# Designing a nanobody against a T9SS type A sorting domain

The target is a T9SS type A sorting domain-containing protein from Neolewinella agarilytica.

Target sequence: MIPNPATNQIAIDGTSIGTTIRIMDLQGRILLQRKAGHQREILKLGKLKPGVYIVSMHSPDGTSQTERLIIQ

Starting nanobody, numbered sequentially along the chain: QVQLQESGGGLVQPGGSLRLSCAASGSIGRIYLNGWYRQAPGKQRELVAAIFSDGGTIYADSVKGRFTISRDNAKNTVYLQMNSLKPEDTAVYYCTAFLVRDSRFYWGQGTQVTVSS

Predicted starting complex, target first:
Amino acid sequence: MIPNPATNQIAIDGTSIGTTIRIMDLQGRILLQRKAGHQREILKLGKLKPGVYIVSMHSPDGTSQTERLIIQ
Amino acid sequence: QVQLQESGGGLVQPGGSLRLSCAASGSIGRIYLNGWYRQAPGKQRELVAAIFSDGGTIYADSVKGRFTISRDNAKNTVYLQMNSLKPEDTAVYYCTAFLVRDSRFYWGQGTQVTVSS
């Protein structure tokens, strides 16, 4: 997931097709959600305020990954 | 089912200290993030402190230098040490946990902290 810290967009590489990508605030509110159609997904962050967020990725095979995202 | 239970709240004089605890029980799995939030009457709930599984921490500006979040992984318990308490710290304090397996936050029922002038 790059860049991190980010300003206006991020790229997520190595996503399985059908992976659900979510960006949440630290209270759990889902602010962006995308279903991956490619191994590289670009997410625009333009309406998110600077701060710390959680990115979750849920693959169709049942695996889950969680990362911290810093927006400046 | 996952349950979070806060304890350690109460009444304290300005300048005093309290230590809050939050114990997680149930089918917990891996916790990615623990947090403390607070809500005073008539105000929105706000983040106080958070601690990530790698040990990284976040504090609200209003509590930096006075509050410390920590975690005991063996007990699945997160703590908030609150020093130099002010009347403005009066609120219900809620603990949270973000579980990787569920990709969601769990919330405790809250514990009251009252700092009387």

All structures and outcomes here are computed predictions, not measurements.

## Step 1: Y32K and G56N

Problem: The template, meaning the best design so far, is initially the starting nanobody. Its Y32, in CDR1, rests on target T66 and E67 and hydrogen-bonds to the backbone of target R68. Its G56, in CDR2, grazes R68. What do Y32K and G56N do?

Solution: Predicted binding is essentially unchanged, so the template stays. K32 keeps the packing without the hydrogen bond, while N56 leans on target R68. The effects may be small, or may cancel.

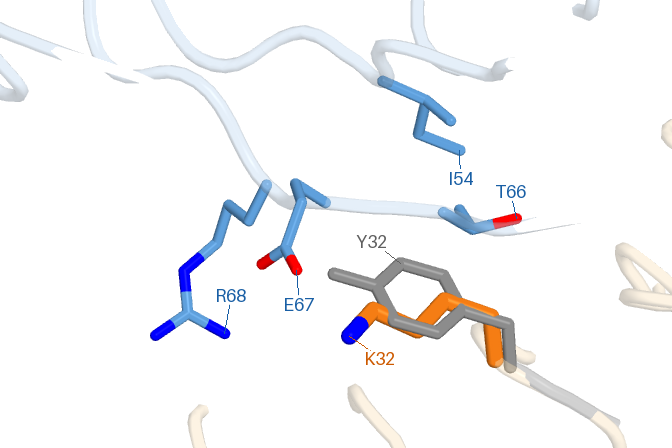
Y32K beside target I54, T66, E67 and R68, with the old side chain gray, the new one orange and target residues blue. In every panel, a dashed line is a polar contact in that particular model; the discussion ignores those that don't recur across predictions.

## Step 2: L33P and F105E

Problem: Binder L33, in CDR1, brushes target L26 and I54. Binder F105, in CDR3, covers target L26, Q27, G28 and I54. How do L33P and F105E fare?

Solution: The pair is strongly disfavored by the calculation and dropped. No reliable bound structure emerges. Proline may distort the backbone, and glutamate brings charge to a largely nonpolar patch, so either could be responsible.

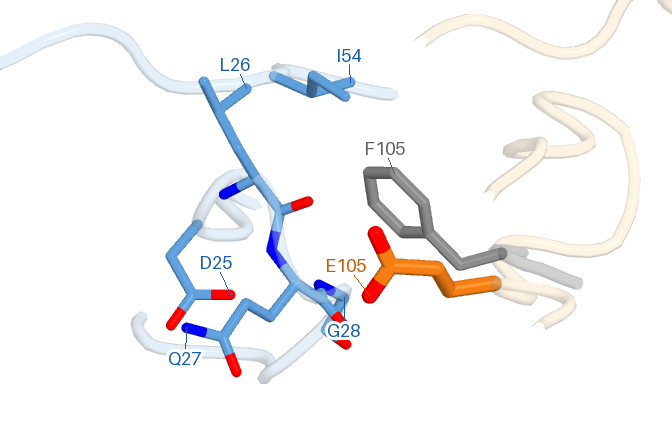
F105E, overlaid on the template's pose, near target D25, L26, Q27, G28 and I54.

## Step 3: F52E

Problem: Binder F52, in CDR2, lies against target R68. What follows from F52E, which puts a negative charge near that arginine?

Solution: Predicted binding is weaker, and the template stays. The nanobody's placement becomes uncertain. An arginine can pack against a ring as well as pair with an acid, and target R68 already has binder D54 as a charged partner, so the ring is probably more useful.

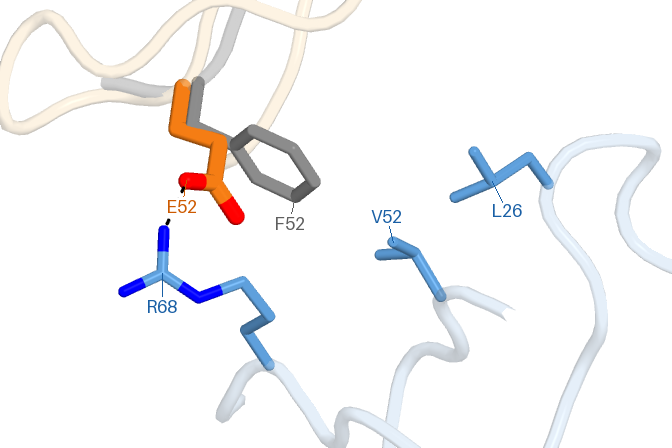
F52E with target L26, V52 and R68.

## Step 4: S103G

Problem: Binder S103, in CDR3, makes only glancing contact with target M24 and S56. What happens when S103G removes its side chain?

Solution: The change is computed to be favorable and enters the template. G103 lightly touches target M24 and H58, which hardly explains the gain. Glycine's small size and backbone freedom may help the loop settle.

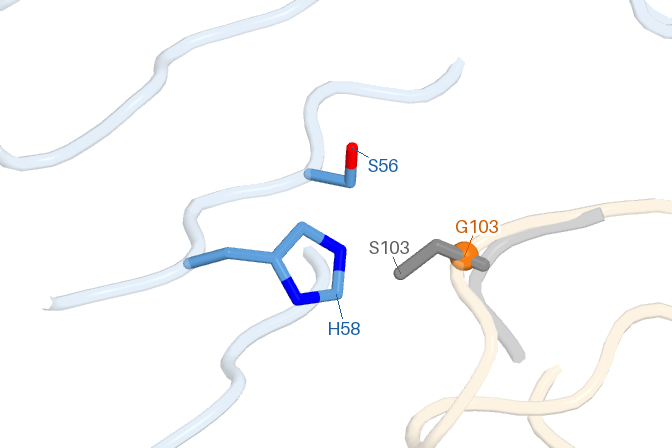
S103G near target S56 and H58.

## Step 5: L33A and F52H

Problem: Binder L33 skims target L26 and I54, and binder F52 meets target R68. How does the nanobody respond to L33A with F52H?

Solution: Predicted binding is greatly reduced, and neither change is kept. The complex cannot be modelled with confidence. Alanine removes nonpolar bulk and histidine offers a smaller, more polar ring, but their effects cannot be separated.

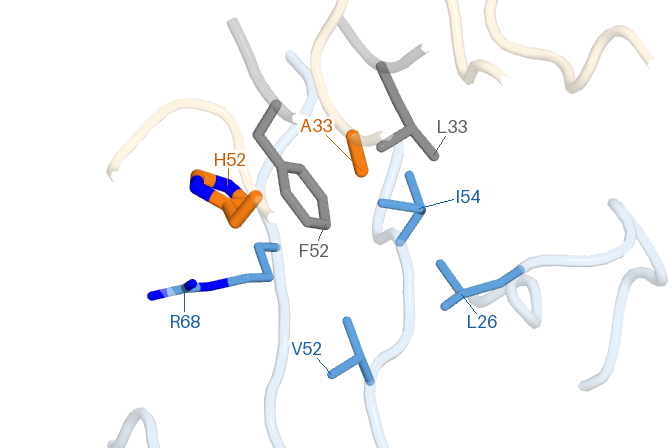
F52H and L33A with target L26, V52, I54 and R68.

## Step 6: Y32L and V100P

Problem: Binder Y32 contacts target T66, E67 and R68, while binder V100, in CDR3, sits on target S64. What comes of Y32L with V100P?

Solution: The calculation strongly disfavors the pair, which is discarded. No dependable pose is found. Step 1 suggests that position 32 can manage without a ring, casting some suspicion on proline's backbone constraint, though neither change is tested alone.

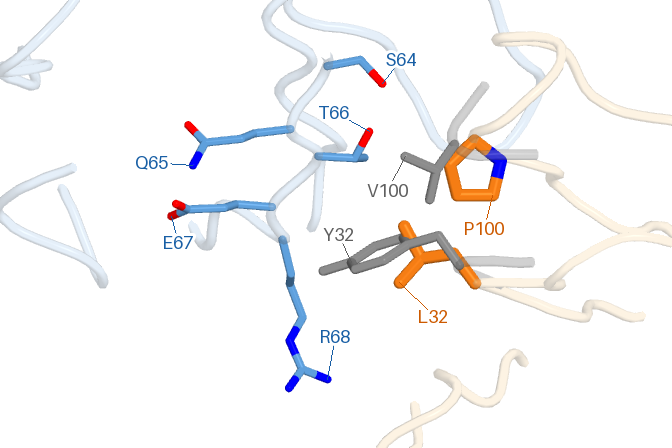
Y32L and V100P along target S64, Q65, T66, E67 and R68.

## Step 7: D102L

Problem: Binder D102, in CDR3, just reaches target H58. What is the effect of making it nonpolar with D102L?

Solution: The change is computed to be unfavorable, so D102 stays. Leucine's contact with target H58 is equally faint, leaving the loss unexplained by contacts. Aspartate may better suit the loop's shape or the surrounding water.

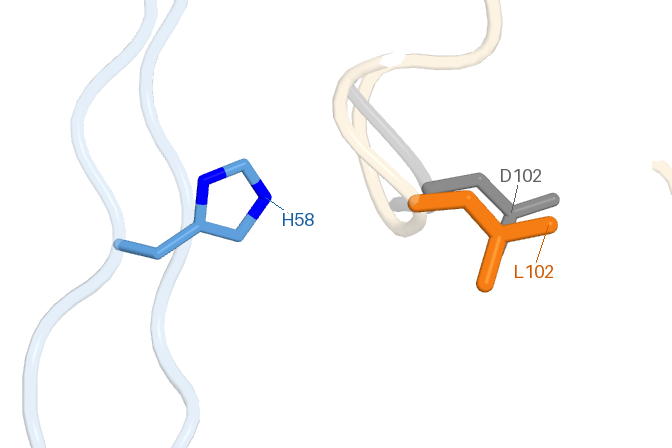
D102L beside target H58.

## Step 8: D54G and G103L

Problem: Binder D54, in CDR2, forms a salt bridge with target R68, and binder G103 grazes target M24 and H58. What do D54G and G103L do together?

Solution: Predicted binding is reduced, and the template stands. The salt bridge disappears. L103 packs against target H58 and S64, and binder F52 gains target V52, but binder F98 loses target T66 and binder V100 loses target S64. The missing charge pair, a displaced CDR3, or both could be the cause.

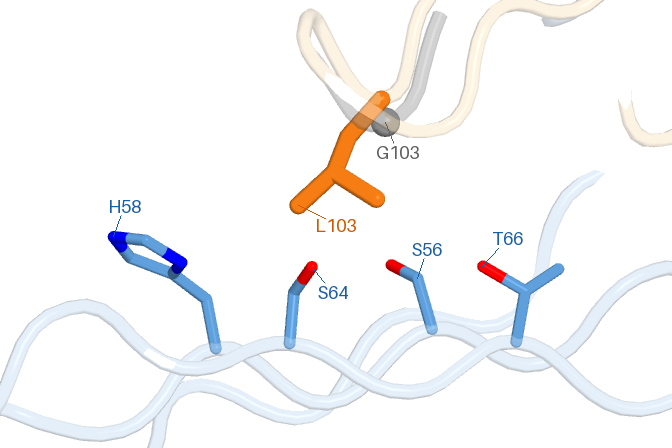
G103L with target S56, H58, S64 and T66.

## Step 9: G56A and I58L

Problem: In CDR2, binder G56 brushes target R68 and binder I58 rests on target V52. How do the conservative changes G56A and I58L fare?

Solution: Predicted binding is stronger, and both join the template. Each position keeps its partner, while binder V100 gains contact with target Q65. Alanine may steady the loop, or leucine may fit the valine better; the credit cannot be divided.

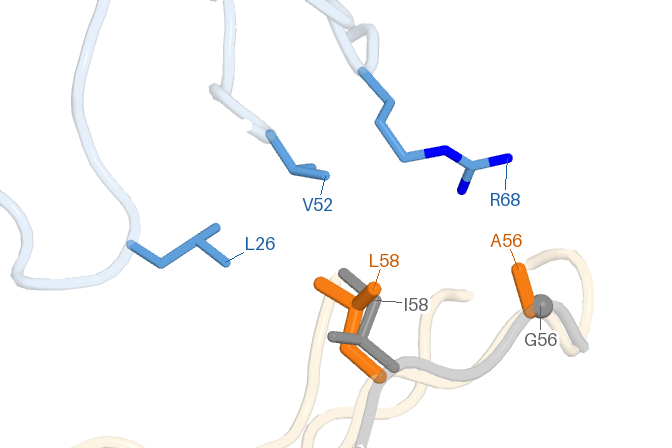
I58L and G56A near target L26, V52 and R68.

## Step 10: G103Y

Problem: Binder G103 now lightly touches target M24, S56 and H58. What happens when G103Y places a large ring there?

Solution: Predicted binding is much weaker, so glycine remains. Y103 hydrogen-bonds to target H58 and packs against H58 and S64, and binder W107 gains target Q27. However, binder Y32, F98 and V100 lose packing on target R68, T66 and S64, respectively. As with leucine in step 8, bulk here seems to win local contacts by displacing others.

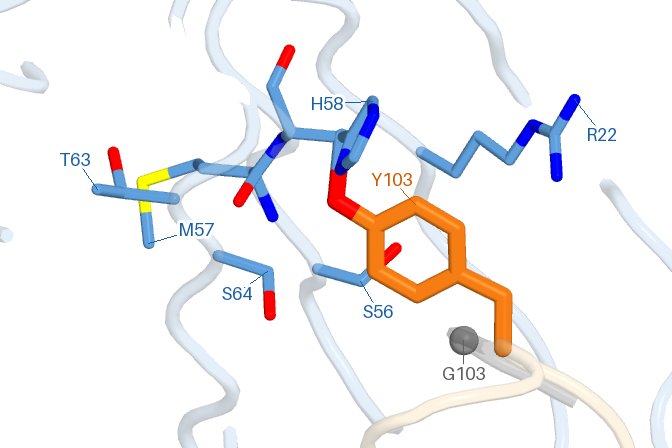
G103Y among target R22, S56, M57, H58, T63 and S64.

## Step 11: Y32W

Problem: Binder Y32 lies along target T66, E67 and R68, hydrogen-bonding to the R68 backbone. What does the larger ring of Y32W do?

Solution: Predicted binding is about the same, and the template keeps tyrosine. W32 adds packing on target I54 and moves the hydrogen bond to the backbone of target T66. The site apparently has room for tryptophan without rewarding it.

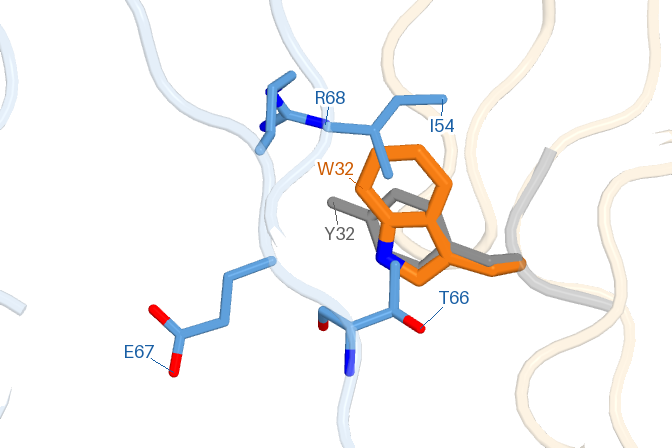
Y32W with target I54, T66, E67 and R68.

## Step 12: L33A and F52W

Problem: Binder L33 sits at the edge of target L26 and I54, and binder F52 lies on target R68. What results from L33A with F52W?

Solution: The pair is computed to be highly unfavorable and is set aside. A33 has no lasting target contact, while W52 spreads over target L26, V52 and R68. Other contacts shift: binder Y32 trades target R68 for I54, and binder V100 leaves target S64 and Q65. L33A also appears in step 5, hinting that leucine supports the binding surface, but both steps alter F52 too.

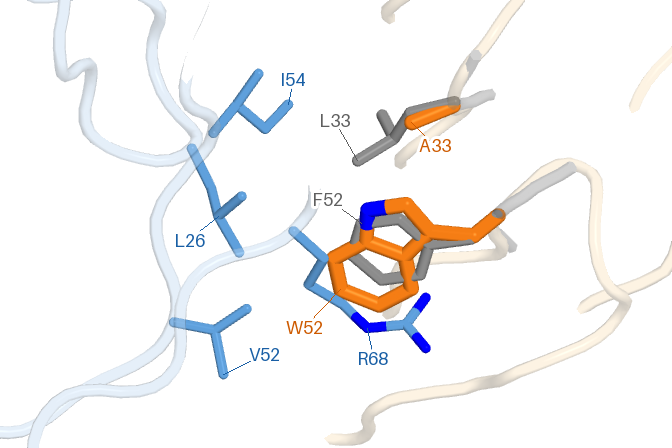
F52W and L33A beside target L26, V52, I54 and R68.

## Step 13: F52D

Problem: Binder F52 still packs against target R68. How does F52D, with a shorter acid than glutamate, perform?

Solution: Predicted binding is sharply reduced, and F52 is retained. The bound arrangement is again uncertain. Together with step 3, this suggests that an opposite charge cannot replace the ring's packing.

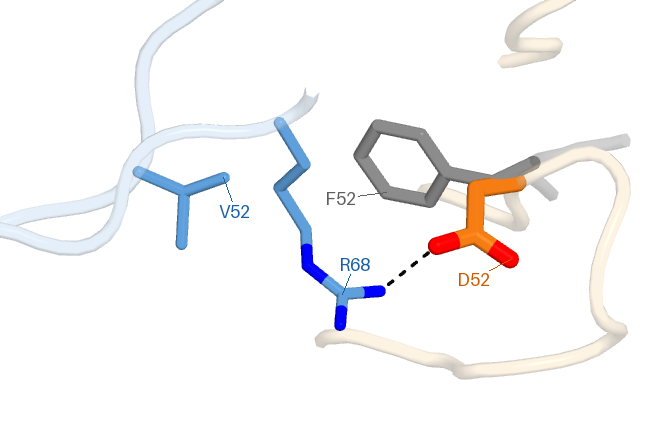
F52D near target V52 and R68.

## Step 14: Y32W and F105L

Problem: Binder Y32 contacts target T66, E67 and R68, and binder F105 spans target L26, Q27, G28 and I54. What happens when Y32W is combined with F105L?

Solution: The combination is disfavored by the calculation and not adopted. W32 behaves as in step 11, but L105 reaches only target Q27 and G28. Since Y32W alone is neutral on this template, F105L is the likely cause, probably by uncovering the nonpolar target residues L26 and I54.

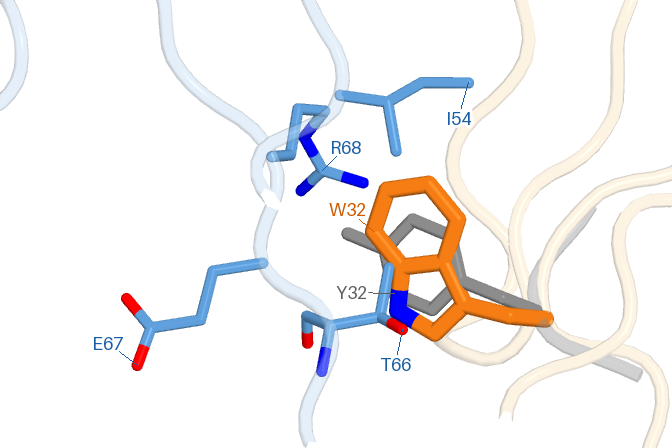
Y32W against target I54, T66, E67 and R68.

## Step 15: F98L

Problem: Binder F98, in CDR3, packs against target M24, I54 and T66. What does F98L, which keeps the position nonpolar, do?

Solution: Predicted binding is far weaker, so F98 stays. L98 holds only target I54, and nearby contacts rearrange, with binder F105 losing target I54 and binder V100 losing target Q65. The broad ring probably both bridges the target's strands and positions its own neighbors.

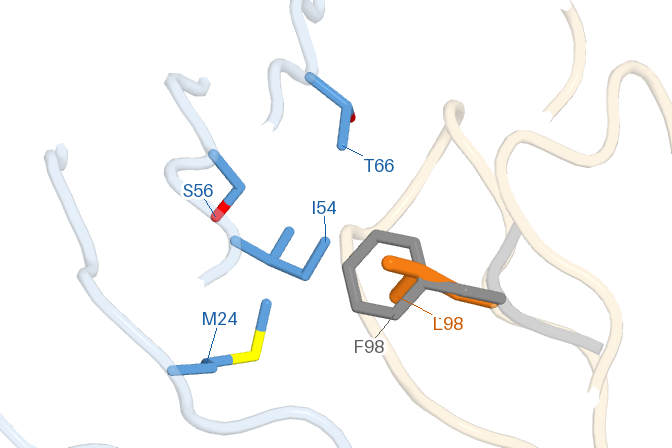
F98L with target M24, I54, S56 and T66.

## Step 16: Y32F and N34M

Problem: Binder Y32 packs along target T66, E67 and R68 and hydrogen-bonds to the R68 backbone. Binder N34, also in CDR1, has no consistent target contact. How do Y32F and N34M fare?

Solution: Predicted binding is improved, and both enter the template. F32 gives up the hydrogen bond, keeps the packing and adds target I54, while binder V100 gains target T66. M34 makes no consistent target contact either, but might improve the nanobody's internal packing. Either change, or both, could supply the gain.

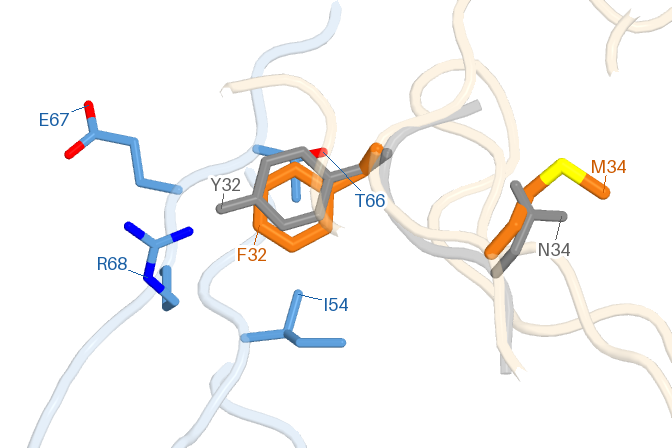
Y32F and N34M with target I54, T66, E67 and R68.

## What this target wants from a binder

The best design overall carries Y32F, N34M, G56A, I58L and S103G. Its interface is confidently modelled, and its predicted binding is much stronger than the starting nanobody's.

Final sequence: QVQLQESGGGLVQPGGSLRLSCAASGSIGRIFLMGWYRQAPGKQRELVAAIFSDGATLYADSVKGRFTISRDNAKNTVYLQMNSLKPEDTAVYYCTAFLVRDGRFYWGQGTQVTVSS

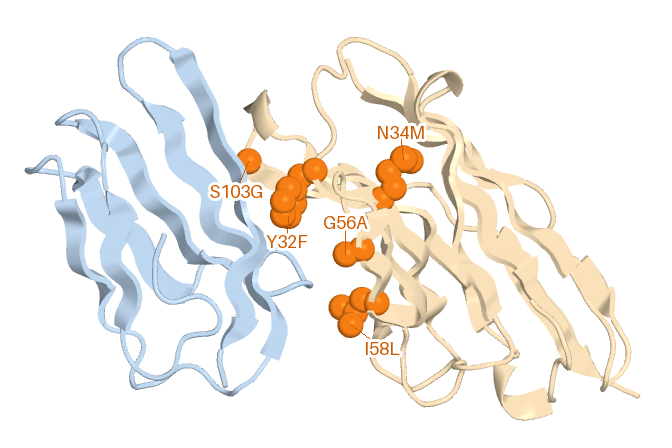
The final complex, with the target pale blue, the binder pale orange and side chains that differ from the start as orange spheres.

The predictions favor aromatic rings at three binder positions: F98 over target M24, I54 and T66; F105 over target L26, Q27, G28 and I54; and F52 against target R68. Binder position 32, along target T66 to R68, is more tolerant, with the best result coming from F32 paired with M34.

Around these, the favored design keeps binder D54's salt bridge to target R68, nonpolar L58 on target V52 alongside a small A56, and V100 along target S64 to T66. Binder R30 and the framework residue Y37 hydrogen-bond to the backbones of target S64 and L26, respectively, though neither is tested by a change.

The calculations favor glycine at binder position 103 and argue against bulk there, acids at 52, and leucine at 98, 102 and probably 105. Replacing binder L33, D54 or V100 also looks risky, although that evidence comes only from paired changes. A new contact appears to help little when it displaces those already holding the interface together.